# Designing an antibody against a DUF721 domain-containing protein

The target, a DUF721 domain-containing protein: MLDGLLESVIAELGAGQKLAECRARMVWEEAVGPALAQHARPLRVRRGQLEIAVPSAVWRTQLSFMQQDIIARINQLLGSEVVKGLRLLNQTESEDV

The starting antibody Fv, with its heavy (HC) and light (LC) chains each numbered sequentially: VH: QVQLVQSGGEVKKPGASVKVSCKASGYTPDISISSWVRQAPGQGLEWMGWILVGHDFTNYEQKFQGRVTMTTDTSTGTAYMELRSLTSDDTAVYYCARSDYYEEPGQNKFAMDVWGQGTTVTVSS VL: DIQLTQSPDSLAVSLGERATINCKSSQSLFHSQQNVNVLAWYQQKPGQPPKLLIYWASTRASGVPDRFSGSGSGTDFTLTISSLQAEDVAVYYCQQRLQSPYTFGGGTKVDIK

A model of the two together, with the target as the first chain:
């Protein structure tokens, strides 16, 4: 019984989180435009942080100063406050940071 | 080496629009932000907004939201700022400025390091 | 929004003497990811566009004489002209670029006493 309740809670949290992550990745190009999206690719959402592969150091720096606008655009497209921050990773960093 | 040349001064009536151009000459960097700043007679500098050159990504100061549009034409190296529904309070010198960014570290300033000569816009009835 | 307050509004300094201009921010200007304070100083002479003097709070732009120096961190910043020259008569502005809107200070007019 405890295992079943715990599994149900984990499944609900996992399913809701997976959906939000998928939707955030799906709306990325619409949020930032196709030209910018070629320099920055969404990876996943972890604890409200959208992790983004940005191999160019100059683009990582520029995007770090655009965070508020990007987050607002994504959450408006999603209809909810899913993304709370951006985490900008270079191409050589592991997805497990 | 980069120079910004703005369009000539304009006299407008209240309610009209003005579109100021800012042409960049010289080497174009990997990333550019084109910023617009105005200065009313005898007053300080007022930031209006910026556009990421070659992208549809802008930031406008709230007081101009809805009346300003910033665009770029990368084929000509020109940035534009259009201000609509002009009033006498919009009489000012309008400056464009660039922040250019390079992959090579140590060249990036995150400041407006190249400025146009300014465009005087006079709004009178 | 981040507000910048410059002081004094105007300053008269004898040739060769030190001029000191303050800029106070309503919020810290430290960018943790880039490990810098995102504050710039500009000089504007009459009838001219502004010219970048200092970026990153303390780094001189190319071609700026070494009598100009910037200091400070967080919320309190200073522009110092160590030995005022006649060509330094201008209005000086601070600007933050930590977050939009990228606000300017109100300006400080520097004159020869």
């Amino acid at each position: 019984m405890l295992d079943g309740l715990l599994e149900s809670v984990i499944a609900e949290l996992g399913a809701g989180q997976k959906l939000a992550e998928c939707r955030a990745r799906m709306v990325w190009e619409e949020a930032v435009g196709p030209a910018l999206a070629q320099h920055a690719r969404p990876l996943r959402v972890r604890r409200g942080q959208l992790e983004i592969a940005v191999p160019s150091a100059v683009w990582r720096t520029q995007l770090s100063f655009m965070q508020q606008d990007i987050i607002a655009r994504i959450n408006q497209l999603l209809g909810s406050e899913v993304v709370k921050g951006l985490r900008l990773l270079n191409q050589t960093e592991s997805e497990d940071v | 080496q980069v120079q910004l040349v703005q369009s000539g001064g304009e006299v407008k009536k209240p309610g009209a629009s003005v579109k100021v151009s800012c042409k960049a000459s010289g080497y174009t960097p990997d990333i550019s932000i084109s910023s617009w700043v105005r200065q009313a007679p005898g007053q300080g500098l007022e930031w209006m907004g910026w556009i990421l050159v070659g992208h549809d990504f802008t930031n406008y100061e709230q007081k101009f939201q809805g009346r300003v549009t910033m665009t770029t034409d990368t084929s000509t190296g020109t940035a534009y700022m259009e201000l609509r529904s002009l009033t006498s309070d919009d009489t000012a010198v309008y400056y464009c400025a660039r922040s250019d960014y390079y992959e090579e570290p140590g060249q990036n300033k995150f400041a407006m390091d190249v400025w146009g000569q300014g465009t005087t816009v006079t709004v009178s009835s | 929004d981040i507000q910048l307050t410059q002081s004094p509004d105007s300053l008269a300094v004898s040739l060769g003497e030190r001029a000191t201009i303050n800029c106070k921010s309503s919020q810290s200007l430290f960018h943790s990811q880039q490990n810098v304070n995102v504050l710039a100083w500009y000089q504007q002479k009459p009838g001219q566009p502004p010219k970048l003097l200092i970026y990153w709070a303390s780094t001189r732009a190319s071609g700026v004489p070494d009598r100009f120096s910037g200091s400070g961190s967080g919320t309190d910043f200073t522009l110092t002209i160590s030995s005022l020259q006649a060509e330094d008569v201008a209005v000086y502005y601070c600007q933050q670029r930590l977050q939009s809107p990228y606000t300017f200070g109100g300006g400080t007019k520097v004159d020869i006493k």

All structures and binding effects here are predictions from evaluating modelled interfaces, not measurements.

## 1. HC Phe57

What happens when HC Phe57, in CDR-H2, becomes His?

This substitution is predicted to diminish binding sharply, and the model cannot place the candidate reliably. HC Phe57 rests against the target's Met66, Asp69, Ile70 and Arg73. The smaller, more polar histidine ring probably suits the greasy methionine and isoleucine poorly. The starting design remains the parent sequence.

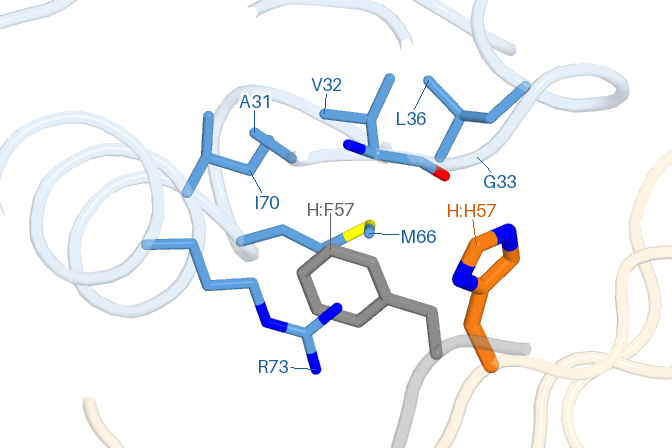
HC Phe57 (gray) to His (orange), laid onto the earlier pose, with target residues including Met66, Ile70 and Arg73 in blue. In every panel, a dashed line is a polar contact in that particular model; the description keeps to bonds found in a majority of the models.

## 2. HC Ile31, Phe57 and Tyr102

How does a candidate fare with HC Ile31 to Tyr, HC Phe57 to Leu and HC Tyr102 to Leu?

It is expected to be a much weaker binder, again with no dependable pose. In the parent sequence, HC Ile31 of CDR-H1 fits against the target's Val58, Trp59 and Gln62, while HC Tyr102 of CDR-H3 only grazes Val58. Tyrosine may crowd the first site, or leucine may underfill the space left by HC Phe57; the effects cannot be separated.

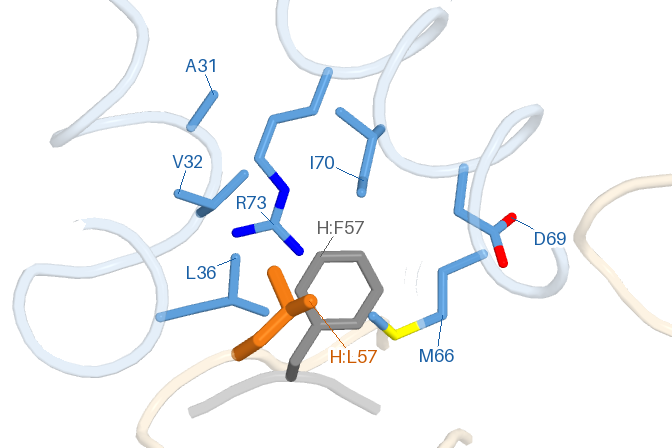
HC Phe57 to Leu, near target Met66, Asp69, Ile70 and Arg73.

## 3. HC Leu52 and Phe57

What if HC Phe57 to His is paired with HC Leu52 to Phe?

The predicted effect is strongly negative, and the binding position is uncertain. HC Leu52, also in CDR-H2, normally leans on the target's Trp59. Since HC His57 is already very unfavorable alone, we learn only that a larger ring at HC position 52 does not rescue it.

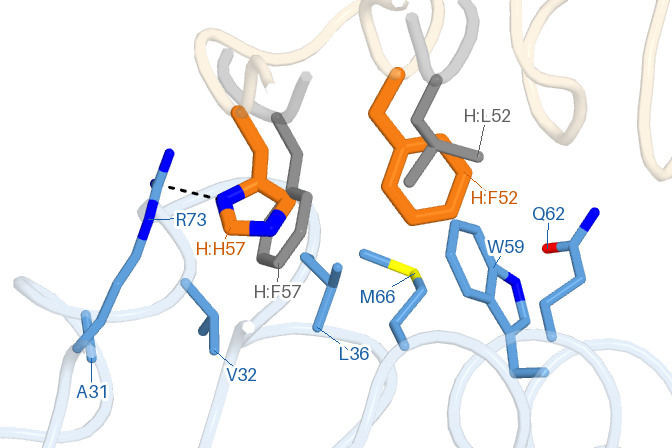
HC Phe57 to His and HC Leu52 to Phe, near target Trp59, Gln62 and Met66.

## 4. HC His55 and Tyr102

What comes of HC His55 to Tyr together with HC Tyr102 to Lys?

The candidate is predicted to bind more tightly and becomes the parent sequence. HC His55, in CDR-H2, touches the target's Ala35, Leu36 and Trp59 and hydrogen-bonds to the Leu36 backbone. The longer tyrosine keeps that packing and reaches His39, which becomes its hydrogen-bond partner instead. HC Lys102 skims Val58 just as its predecessor does, so HC Tyr55 is the likelier contributor.

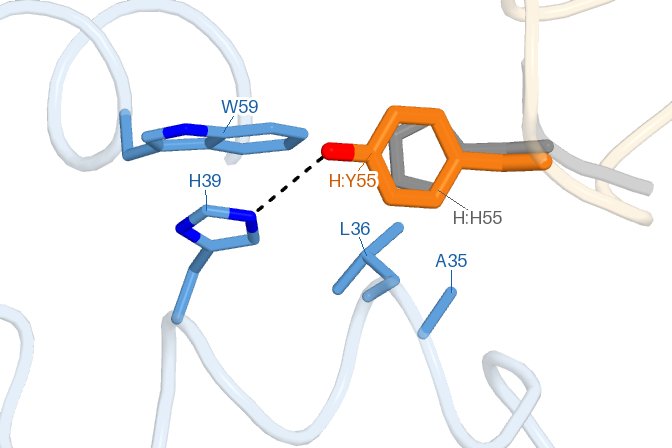
HC His55 to Tyr, near target Ala35, Leu36, His39 and Trp59.

## 5. HC Ile31 and Phe110, LC His31

Where do HC Ile31 to Ser, HC Phe110 to Val and LC His31 to Ile lead?

Predicted binding is about unchanged, so the parent sequence stays. HC Ser31 gives up the target's Val58 but keeps Trp59, and its backbone hydrogen-bonds to Gln62. HC Val110 in CDR-H3 and LC Ile31 in CDR-L1 both retain Phe65 while losing Thr61 and Ser64, respectively. New hydrogen bonds, from HC Asn108 to Gln62 and from the LC Ser100 backbone to Asp69, may offset those losses.

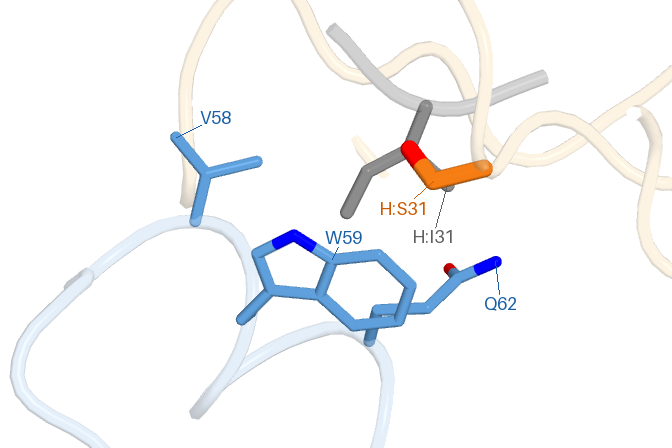
HC Ile31 to Ser, near target Val58, Trp59 and Gln62.

## 6. HC Asn59

What does HC Asn59 to Val, in CDR-H2, do on its own?

It is predicted to boost binding, and this candidate becomes the parent sequence. The asparagine hydrogen-bonds to the target's Asp69, whereas valine simply sits against it. Meanwhile, LC Ser100 in CDR-L3 gains a hydrogen bond to Asp69. The antibody may therefore be adding nonpolar contact without leaving the carboxylate short of a partner.

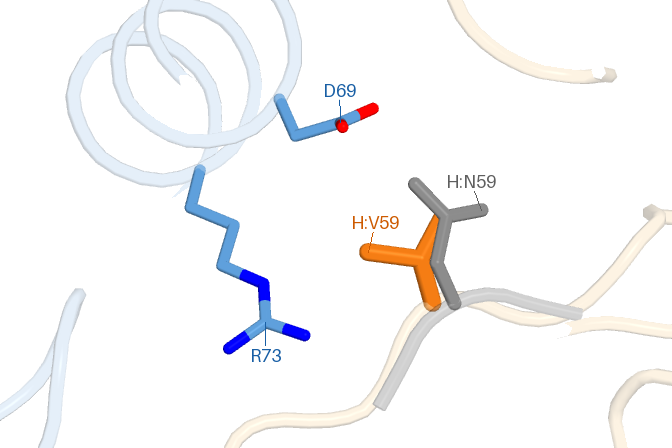
HC Asn59 to Val, near target Asp69 and Arg73.

## 7. HC Leu52 and Tyr55, LC Gln99

How do HC Leu52 to Ser, HC Tyr55 to Asn and LC Gln99 to Arg work together?

By the model, this candidate is far less likely to bind. HC Ser52 hydrogen-bonds to the target's Gln62 but abandons Leu36 and Trp59, and HC Asn55 keeps only Ala35. In CDR-L3, LC Arg99 hardly reaches Gln68, which the glutamine lies against. Uncovering the hydrophobic Leu36 and Trp59 plausibly costs more than the new bond repays.

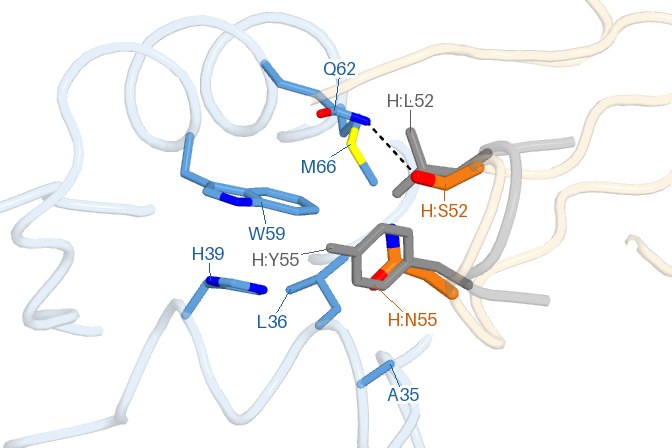
HC Tyr55 to Asn and HC Leu52 to Ser, near target Leu36, His39, Trp59 and Gln62.

## 8. HC Val59, LC Gln34 and Trp56

What follows from HC Val59 to Gln, LC Gln34 to Met and LC Trp56 to Val?

Much weaker binding is predicted. HC Gln59 still touches the target's Asp69, but the bond from LC Ser100 disappears. In CDR-L1, LC Met34 keeps Phe65 and adds Thr61, yet forfeits the glutamine's hydrogen bond to Ser64. LC Val56, in CDR-L2, loses the tryptophan's faint contact with Phe65, and LC Val36 leaves that ring too. The light chain's hold seems to loosen, though no single substitution can be blamed.

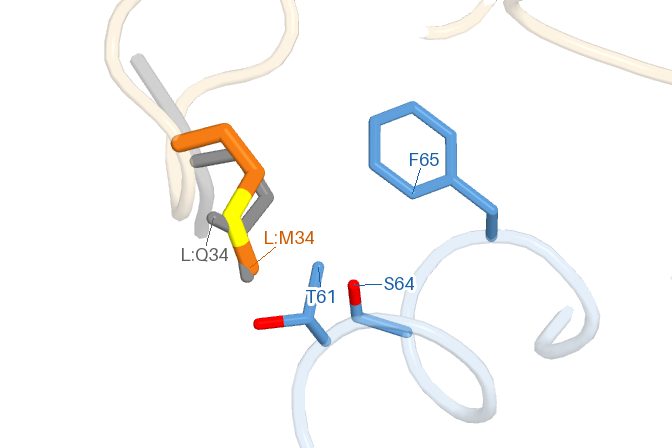
LC Gln34 to Met, near target Thr61, Ser64 and Phe65.

## 9. HC Lys102

Does HC Lys102 to Tyr, restoring the original residue, make a difference?

The predicted effect is essentially neutral, and the parent sequence keeps its lysine. Either side chain merely brushes the target's Val58, and a few contacts shift elsewhere with little net result. This supports HC Tyr55 as the source of candidate 4's predicted gain.

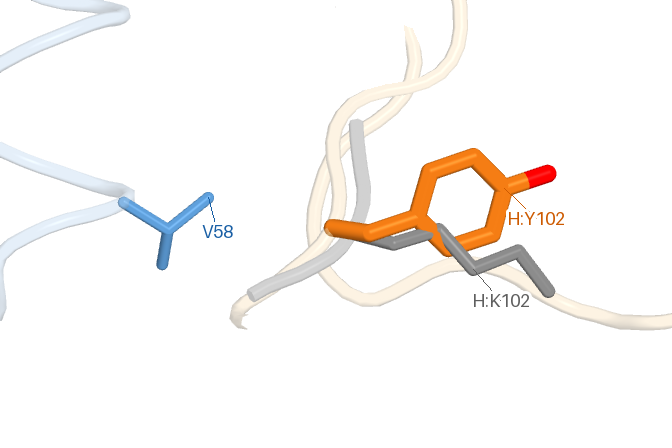
HC Lys102 to Tyr, near target Val58.

## 10. HC Tyr55, LC Tyr102

What is the effect of HC Tyr55 to Leu with LC Tyr102 to Phe?

The candidate is expected to be a weaker binder. HC Leu55 holds the target's Ala35 and Trp59 but loses Leu36 and His39, hydrogen bond included. In CDR-L3, LC Phe102 lacks the hydroxyl with which tyrosine bonds to Asp69, and it makes no lasting contact. Either loss could be responsible.

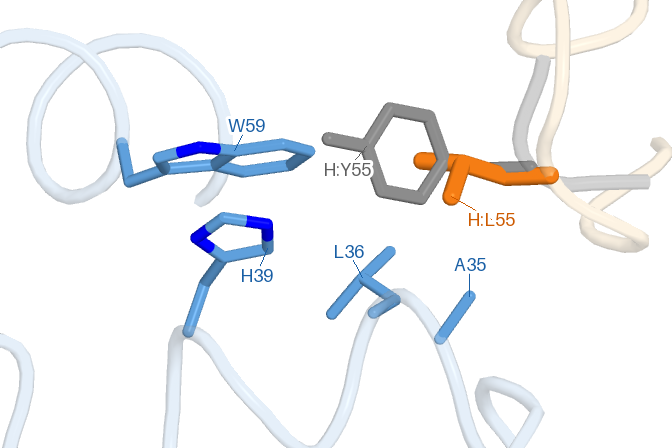
HC Tyr55 to Leu, near target Ala35, Leu36, His39 and Trp59.

## 11. HC Tyr55 and Glu103, LC Ser100

What about HC Tyr55 to Asn, HC Glu103 to Asn and LC Ser100 to Arg?

Together they are predicted to diminish binding. LC Arg100 forms a salt bridge with the target's Asp69 in place of serine's hydrogen bond. However, HC Asn55 loses His39 and Trp59, and HC Asn103 in CDR-H3 draws back from Val58. Complementary charges apparently do not make up for the lost packing.

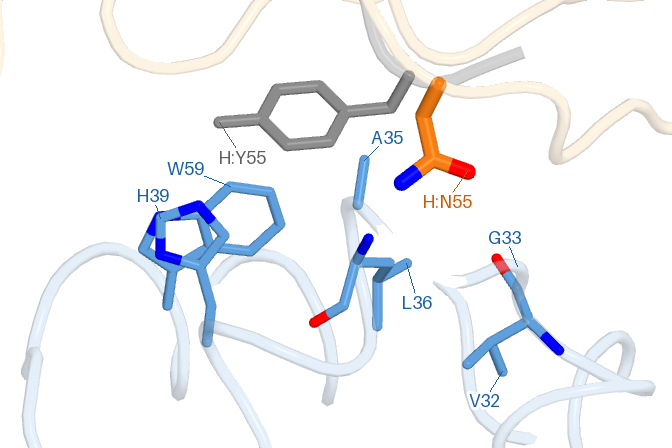
HC Tyr55 to Asn, near target Ala35, Leu36, His39 and Trp59.

## 12. HC Lys102, LC Arg97 and Ser100

How does the antibody respond to HC Lys102 to Tyr, LC Arg97 to Glu and LC Ser100 to Thr?

The predicted effect is positive, and all three substitutions enter the parent sequence. LC Thr100 preserves the hydrogen bond to the target's Asp69 and adds packing there, presumably through its extra methyl group. LC Glu97, in CDR-L3, just reaches Phe65, where arginine has no consistent contact. Elsewhere, HC Tyr101 and HC Phe110 gain Thr61, while LC His31 releases Ser64. Because HC Tyr102 is neutral alone, the light-chain pair probably matters more, though neither member is isolated.

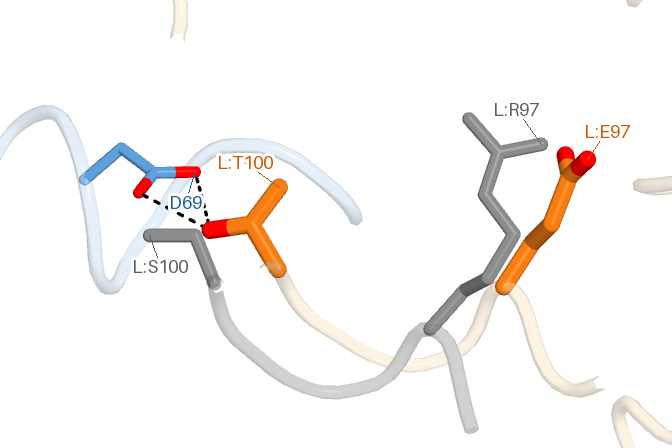
LC Ser100 to Thr and LC Arg97 to Glu, shown with target Asp69.

## 13. HC Phe57, LC Leu98 and Thr100

What results from HC Phe57 to Tyr, LC Leu98 to Gln and LC Thr100 to Met?

The candidate is expected to bind about as well as the parent sequence, which is retained. HC Tyr57 keeps the ring's contacts with the target's Val32, Met66, Asp69 and Ile70, and adds hydrogen bonds to Asp69 and Arg73. LC Met100 reaches Met66 but sacrifices threonine's bond to Asp69, and HC Val59 slips off that aspartate. LC Gln98, in CDR-L3, stays as marginal to Phe65 as leucine. Gains and losses may cancel.

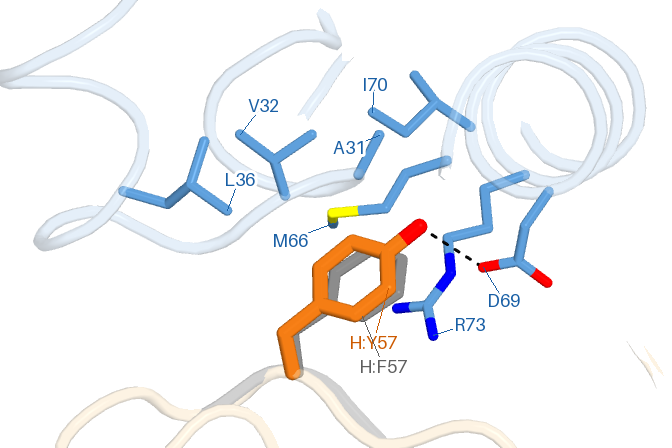
HC Phe57 to Tyr, near target Val32, Met66, Asp69, Ile70 and Arg73.

## 14. HC Tyr55 and Asn108, LC Leu98

Where does HC Tyr55 to Leu lead alongside HC Asn108 to Tyr and LC Leu98 to Asp?

This candidate is predicted to bind more weakly. HC Tyr108, in CDR-H3, settles against the target's Thr61, which asparagine scarcely meets, while LC Asp98 drifts from Phe65. HC Leu55 again misses Leu36 and His39, and HC Ile33 and HC Leu52 both lose Gln62. The echo of candidate 10 suggests that leucine is too short for HC position 55.

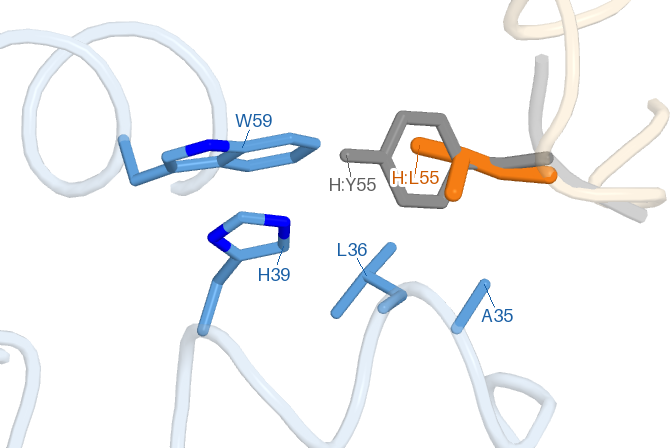
HC Tyr55 to Leu, beside target Ala35, Leu36, His39 and Trp59.

## 15. HC Tyr55 and Phe57

What happens with HC Tyr55 to Phe and HC Phe57 to Leu?

The model finds this candidate less likely to bind. HC Phe55 preserves tyrosine's packing but cannot hydrogen-bond to the target's His39. HC Leu57 retains only Met66, leaving Val32, Asp69 and Ile70. The missing hydroxyl, the missing ring or both could account for the result.

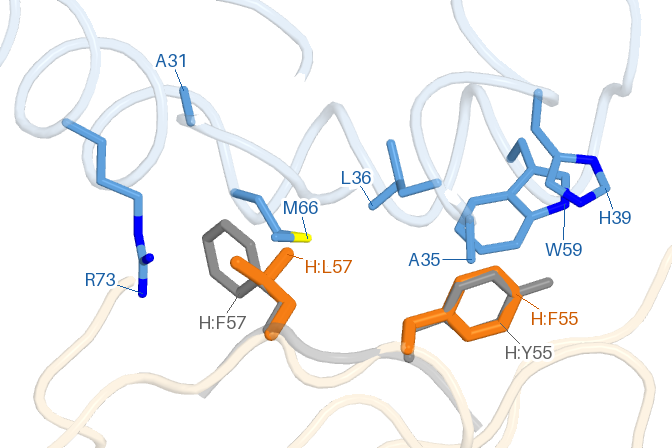
HC Phe57 to Leu and HC Tyr55 to Phe, near target Leu36, His39, Trp59 and Met66.

## 16. HC Ile31

How does HC Ile31 to Glu fare by itself?

It is predicted to diminish binding greatly. Glutamate keeps the target's Trp59 but loses Val58 and Gln62. Its neighbors shift too: HC Ile33 leaves Gln62, and HC Tyr101 leaves both Thr61 and Gln62. Since neutral serine is tolerated here in candidate 5, the likely problem is a longer, charged side chain on a largely nonpolar patch.

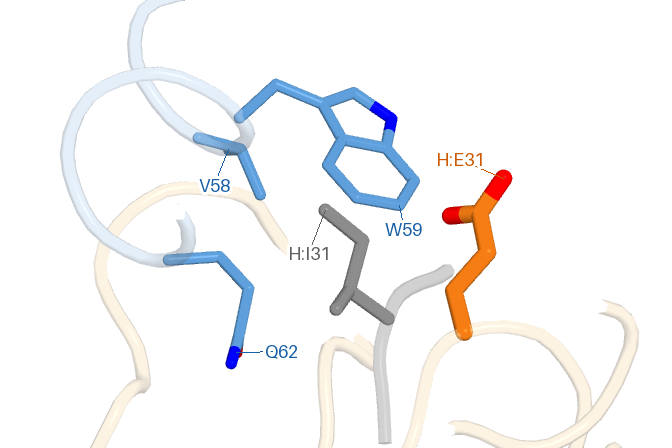
HC Ile31 to Glu, near target Val58, Trp59 and Gln62.

## 17. HC Leu52, LC Gln99

What do HC Leu52 to Asn and LC Gln99 to Leu do together?

The candidate is expected to be a far weaker binder, and no trustworthy pose emerges. In the parent sequence, HC Leu52 lies against the target's Trp59 and Gln62, and LC Gln99 hydrogen-bonds to Gln68. Asparagine is probably a poor partner for the tryptophan ring, and leucine cannot make that hydrogen bond, so either could be at fault.

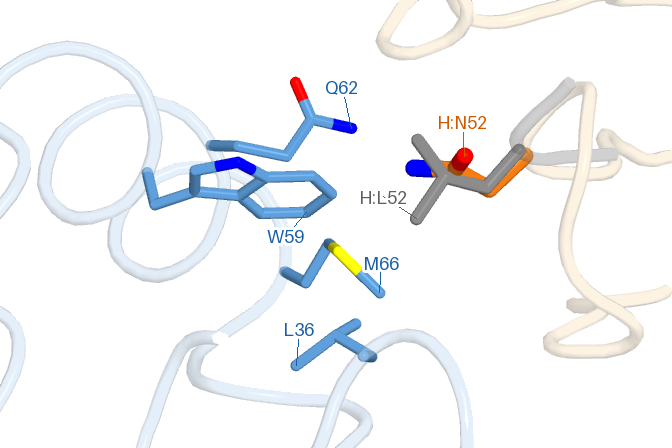
HC Leu52 to Asn, near target Leu36, Trp59, Gln62 and Met66.

## What the predictions favor

The best design is candidate 12: VH: QVQLVQSGGEVKKPGASVKVSCKASGYTPDISISSWVRQAPGQGLEWMGWILVGYDFTVYEQKFQGRVTMTTDTSTGTAYMELRSLTSDDTAVYYCARSDYYEEPGQNKFAMDVWGQGTTVTVSS VL: DIQLTQSPDSLAVSLGERATINCKSSQSLFHSQQNVNVLAWYQQKPGQPPKLLIYWASTRASGVPDRFSGSGSGTDFTLTISSLQAEDVAVYYCQQELQTPYTFGGGTKVDIK

It differs from the start by HC His55 to Tyr, HC Asn59 to Val, LC Arg97 to Glu and LC Ser100 to Thr. It is predicted to bind much more tightly, with a confidently modelled interface.

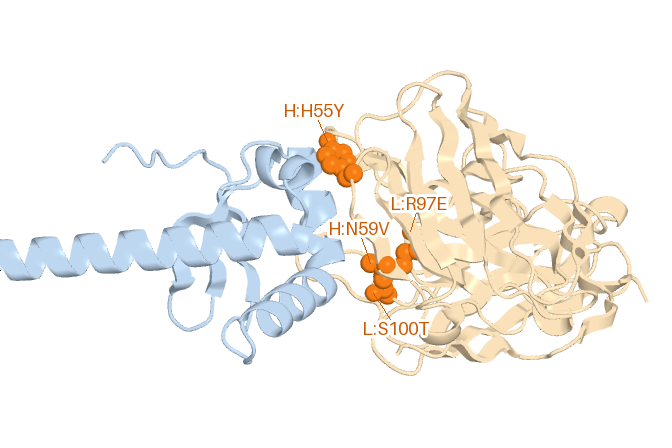
The final complex, with the target pale blue, the antibody pale orange and side chains that differ from the start as orange spheres.

On this mostly helical surface, the predictions favor two aromatic anchors in CDR-H2. HC Tyr55 spans the target's Ala35, Leu36 and Trp59 and hydrogen-bonds to His39. HC Phe57 covers Val32, Met66 and Ile70, and tyrosine is tolerated there in combination. Nonpolar HC Ile31 and HC Leu52 suit the area around Trp59 and Gln62, while HC Tyr101, HC Phe110 and CDR-L1 surround Phe65.

At the target's Asp69, the model favors compact HC Val59 alongside a small hydrogen-bond donor, LC Thr100. LC Gln99 supplies a polar partner for Gln68, and HC position 102 accepts either lysine or tyrosine.

The clearest things to avoid are histidine at HC position 57 and glutamate at HC position 31, each predicted to be very costly alone. Smaller residues at HC position 55, leucine at HC position 57 and replacements for HC Leu52 also accompany weaker predicted binding, though only in combinations. Overall, the predictions favor keeping the hydrophobic patches covered and adding hydrogen bonds where that packing survives.